Scientist: The target is a KTSC domain-containing protein from Sphingomonadales: MPSSVIHSYAYDRASAALEVTFFSGRRYRYFLVPPYVADGLDQAFSMGRYFNERIRDRFPFEELETAAEAAISASAAISPGRGSQRRP

The starting nanobody, numbered sequentially along its chain, is: QVQLQESGGGLVQAGGSLRLSCAASERISSFIVMGWYRQAPGKEREFVATITRSGRTFYADSVKGRFTISRDNAKNTVYLQMNSLKPEDTAVYYCAAHTRAGTSLKAYWGQGTQVTVSS

Colleague: Every structure and every effect on binding here is computed, not measured.

Scientist: The first edit is His98 to Tyr, in the binder's CDR3. The histidine hydrogen-bonds to the backbone of target Ser15 and rests against target Phe31 and Leu32. Does the edit make a weaker binder?

Colleague: Yes, it is predicted to be weaker, so His98 stays. The model cannot place this variant reliably, but the longer tyrosine ring may not fit so close to the target's backbone.

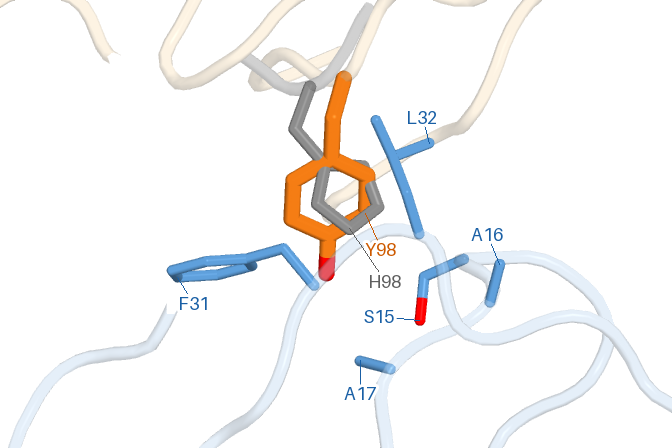
His98 to Tyr, with the old side chain gray, the new one orange, and target residues including Ser15, Phe31 and Leu32 blue. Here and below, any dashes link polar atoms that lie close in one sampled model; only those that persist from model to model count as bonds in the text.

Scientist: Next is Val33 to Trp in CDR1, where valine touches target Phe31, Leu32 and Pro60. Is this design worse at binding than the current lead?

Colleague: Yes, it is computed to be worse, and Val33 is kept. No dependable bound structure emerges. Tryptophan is probably too bulky for the space among those three nonpolar residues.

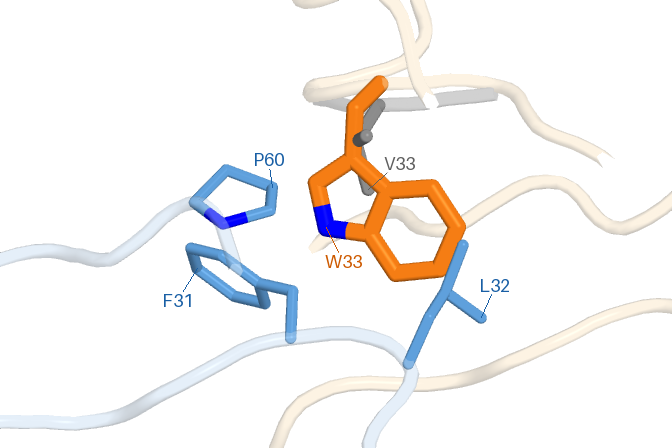
Val33 to Trp, laid onto the earlier design's pose, with target Phe31, Leu32 and Pro60.

Scientist: Take His98 to Gln, again replacing the ring that bonds to target Ser15. Is that favourable or unfavourable for binding?

Colleague: Strongly favourable in the prediction, and it becomes the current lead. Glutamine keeps the contacts with target Phe31 and Leu32 and hydrogen-bonds to the backbones of both Ser15 and Leu32. Its amide can donate and accept at once, and the added bond likely explains the gain.

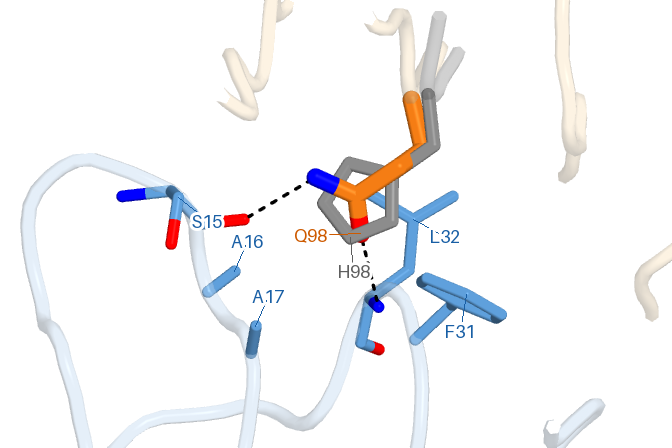
His98 to Gln, beside target Ser15, Phe31 and Leu32.

Scientist: In CDR3, Lys106 only grazes target Ser15. Does Lys106 to Ala improve binding over the current lead?

Colleague: No, predicted binding is about on a par, so the lead is unchanged. Alanine brushes Ser15 just as lightly, suggesting that the lysine's length and charge contribute little.

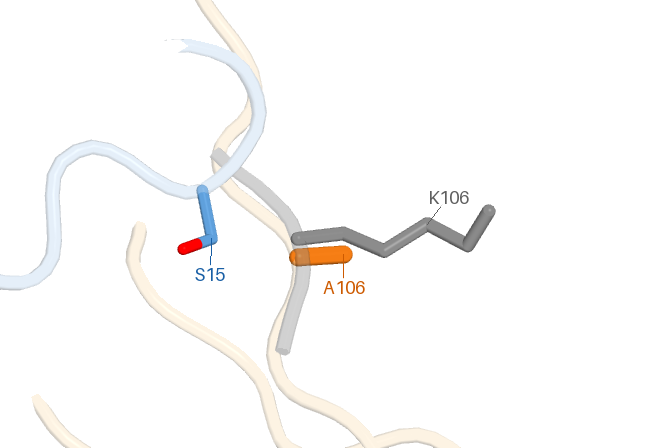
Lys106 to Ala, with target Ser15.

Scientist: Now Arg56 to Leu and Phe58 to Val in CDR2 come with Leu105 to Gly in CDR3. Arg56 skims target Phe61, Phe58 lies against target Arg58, Phe59 and Pro60, and Leu105 meets target Arg29 and Phe31. Does affinity improve?

Colleague: No, predicted affinity drops sharply, and none is kept. The binding arrangement is uncertain. Shrinking positions 58 and 105 plausibly removes useful packing, but no single edit can be blamed.

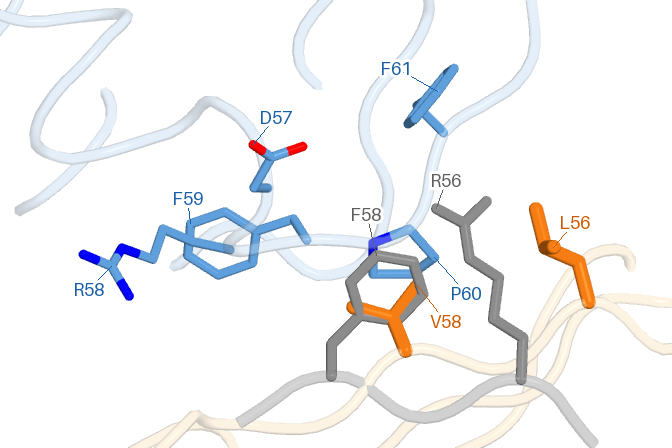
Phe58 to Val and Arg56 to Leu, along target Asp57 through Phe61.

Scientist: The binder's Gln98 bonds to the backbones of target Ser15 and Leu32. Does Gln98 to Leu weaken or strengthen the association?

Colleague: It greatly weakens the modelled association, so Gln98 remains. There is no trustworthy structure to inspect, but leucine's side chain cannot hydrogen-bond, and nonpolar bulk seems a poor substitute.

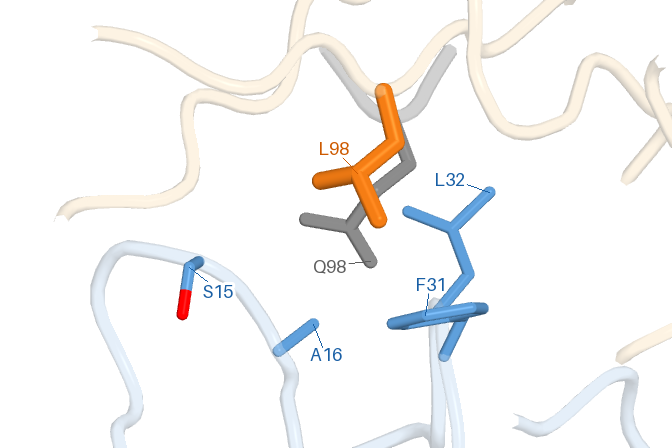
Gln98 to Leu, near target Ser15, Phe31 and Leu32.

Scientist: Consider Ile32 to Val, Arg56 to Tyr and Arg100 to Phe, one in each CDR. Ile32 contacts target Phe31, and Arg56 just reaches target Phe61. Arg100 forms a salt bridge with target Glu62 while sitting near the similarly charged target Arg29. Is this a weaker binder?

Colleague: Yes, much weaker by prediction, and the lead stands. The complex is too uncertain to read contacts from. Phenylalanine would remove any repulsion from Arg29 but also the salt bridge, and either of the other edits could contribute.

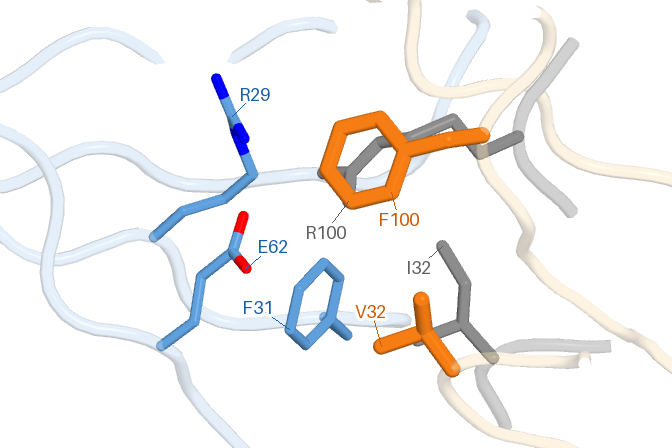
Arg100 to Phe and Ile32 to Val, with target Arg29, Phe31 and Glu62.

Scientist: Gln98 to Glu turns the amide that bonds to target Ser15 and Leu32 into a carboxylate. Is that worse at binding than the current lead?

Colleague: Yes, it is expected to be worse, so glutamine stays. Glutamate still rests on target Phe31 and Leu32, but both backbone hydrogen bonds disappear. Its shape is nearly the same, which points to the missing donor or a partly buried charge.

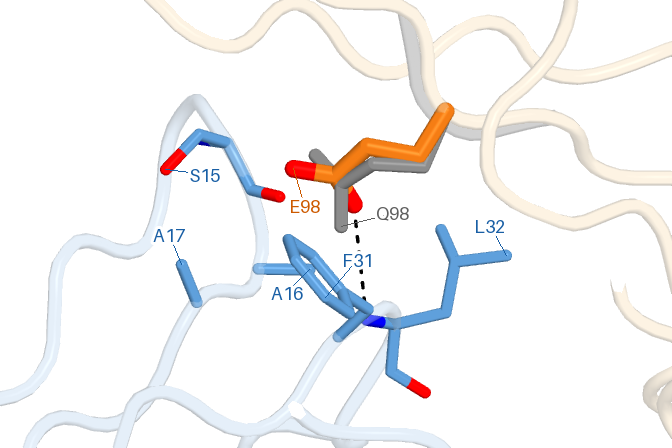
Gln98 to Glu, alongside target Ser15, Phe31 and Leu32.

Scientist: Another design combines Phe58 to Tyr, Ala101 to Glu and Lys106 to Ala. Phe58 covers target Arg58, Phe59 and Pro60, Ala101 in CDR3 has no lasting contact, and Lys106 grazes target Ser15. Is the set favourable or unfavourable?

Colleague: Favourable for predicted binding, and all three edits enter the current lead. Tyr58 keeps the ring's contacts and also reaches target Asp57. Glu101 finds no steady partner, and Ala106 still only grazes Ser15. The alanine edit looks neutral alone, so the gain may come from Tyr58 or Glu101, but their effects cannot be separated.

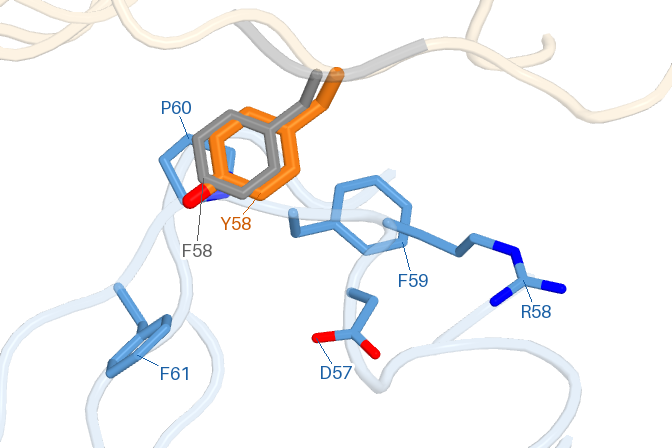
Phe58 to Tyr, with target Asp57 through Phe61.

Scientist: What about Val33 to Trp, Tyr58 to Glu and Gln98 to Met? Val33 touches target Phe31, Leu32 and Pro60, Tyr58 spans target Asp57 through Pro60, and Gln98 makes its backbone bonds. Does binding improve?

Colleague: No, computed binding declines steeply, and the edits are dropped. No reliable placement emerges. Trp33 is already unfavourable alone, and losing the ring at 58 and the amide at 98 may add to the cost.

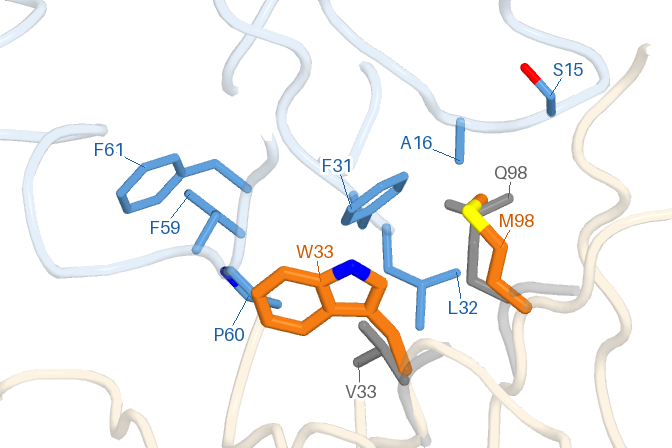
Val33 to Trp and Gln98 to Met, laid onto the earlier design's pose, near target Ser15, Phe31, Leu32 and Pro60.

Scientist: The binder's Leu105 leans on target Arg29 and Phe31. Does Leu105 to Ile improve affinity?

Colleague: No, predicted affinity falls a long way, so the lead keeps leucine. Isoleucine retains both contacts and adds target Ser15, so the contacts do not explain the loss. Its different branching may fit awkwardly.

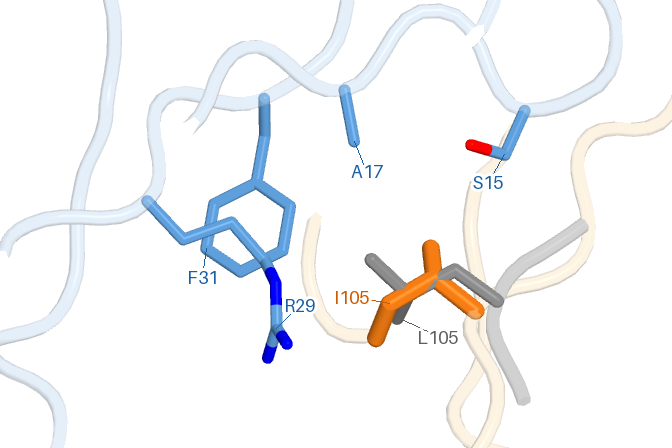
Leu105 to Ile, among target Ser15, Ala17, Arg29 and Phe31.

Scientist: Gln98 to Gly removes the side chain bridging target Ser15 and Leu32. Does that weaken or strengthen the association?

Colleague: It weakens it severely in the model, and Gln98 is retained. Glycine makes only faint contact with target Leu32, and the binder's Val33 also loses its packing against target Phe31. Glutamine may therefore help seat its neighbours too.

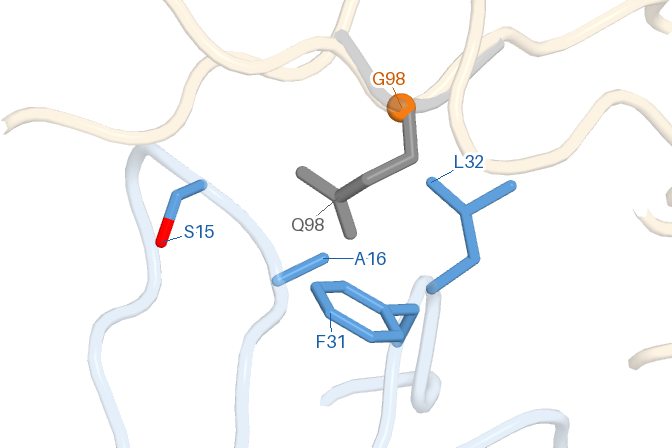
Gln98 to Gly, with target Ser15, Phe31 and Leu32.

Scientist: The binder's Tyr58 lies along target Asp57 through Pro60. Does Tyr58 to Ala make a weaker binder?

Colleague: Yes, it is predicted to be far weaker, so tyrosine stays. Alanine scarcely reaches target Arg58. The binder's Thr50 now settles against target Pro60, but that apparently cannot replace the ring's broad surface.

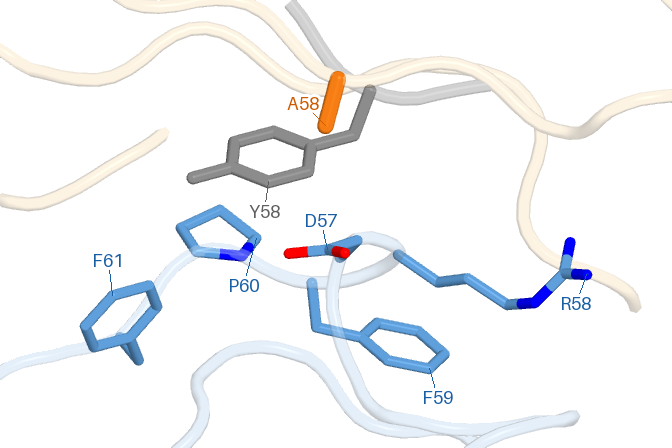
Tyr58 to Ala, beside target Asp57 through Phe61.

Scientist: Next come Thr50 to Leu in CDR2, with Leu105 to Phe and Ala107 to Gly in CDR3. Thr50 lightly touches target Pro60, Leu105 meets target Arg29 and Phe31, and Ala107 sits against target Ser15. Is this worse at binding than the current lead?

Colleague: Yes, far worse as computed, and none carries forward. The model finds no convincing complex. The larger side chains might crowd the interface, and glycine might loosen the loop, but the effects are entangled.

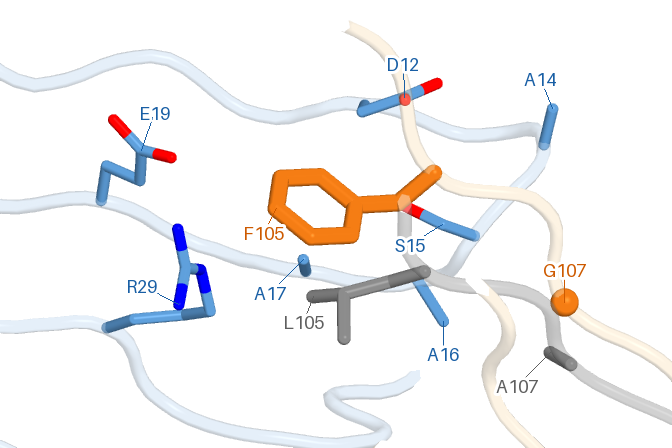
Leu105 to Phe and Ala107 to Gly, with target residues including Ser15, Ala17 and Arg29.

Scientist: Tyr58 to Trp changes the binder's ring over target Asp57 through Pro60. Is it favourable or unfavourable?

Colleague: Unfavourable for predicted binding, so Tyr58 remains. Tryptophan keeps those contacts and extends to target Phe61, but the binder's Thr52 loses its contact with target Pro60. The larger ring may gain its reach by disturbing nearby packing.

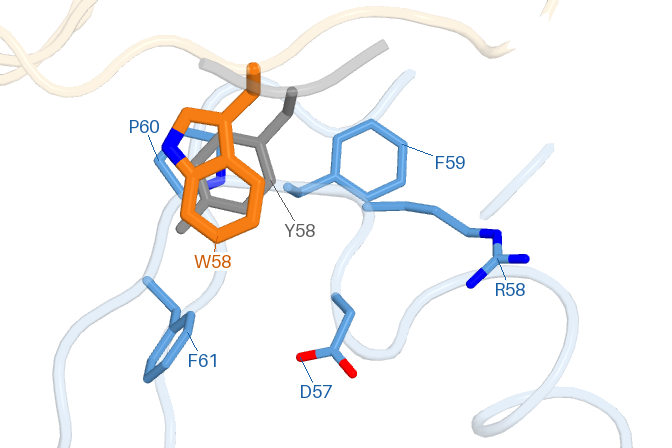
Tyr58 to Trp, along target Asp57 through Phe61.

Scientist: Leu105 to Val shortens the binder's side chain against target Arg29 and Phe31. Does binding improve over the current lead?

Colleague: Yes, modelled binding improves, and this becomes the current lead. Valine keeps both contacts, and the binder's Thr103 gains a backbone hydrogen bond to target Arg29. Isoleucine branches at the same carbon yet fares badly, so valine's smaller size is the likelier cause, perhaps letting CDR3 settle closer.

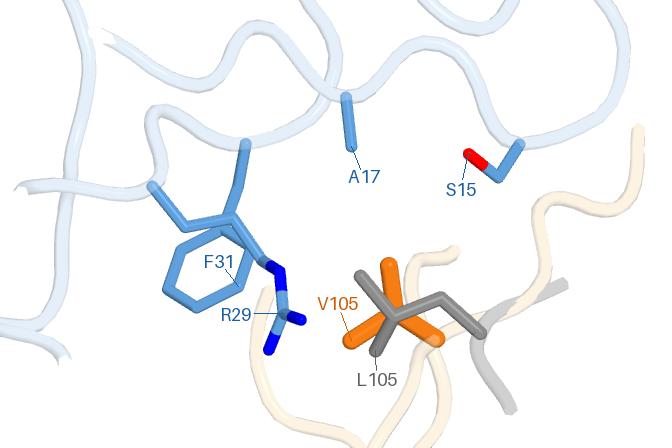
Leu105 to Val, among target Ser15, Ala17, Arg29 and Phe31.

Scientist: Which design is best overall?

Colleague: That one, which is predicted to bind far better than the starting nanobody. It carries Phe58 to Tyr, His98 to Gln, Ala101 to Glu, Leu105 to Val and Lys106 to Ala.

Its sequence is: QVQLQESGGGLVQAGGSLRLSCAASERISSFIVMGWYRQAPGKEREFVATITRSGRTYYADSVKGRFTISRDNAKNTVYLQMNSLKPEDTAVYYCAAQTREGTSVAAYWGQGTQVTVSS

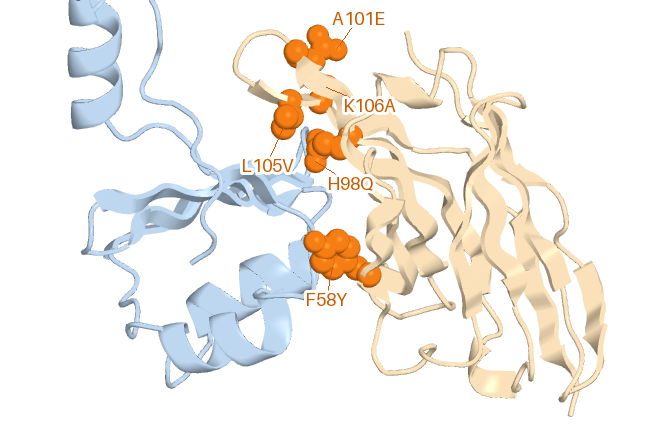
The whole final complex, with the target pale blue, the binder pale orange, and side chains that differ from the start as orange spheres.

Scientist: What does this target want from a binder?

Colleague: The predictions favour a close fit around target Phe31 and Leu32, with hydrogen bonds to the nearby backbone. On the binder, that means glutamine at 98, whose neutral amide bonds to both target Ser15 and Leu32, and compact valines at 33 and 105. Binder position 58 favours a single aromatic ring over the target's Asp57 to Pro60 loop, with tyrosine in the best design.

The modelled interface also includes binder Tyr37 bonding to the backbone of target Leu32, and salt bridges from binder Asp61 and Arg100 to target Arg58 and Glu62 respectively, though no design tests these individually. Binder position 106 accepts lysine or alanine.

The predictions argue against tryptophan at 33 or 58, stripping the ring from 58, replacing the amide at 98, and isoleucine at 105. Touching more of the target is not enough, since Trp58 and Ile105 both do so and both lower predicted binding.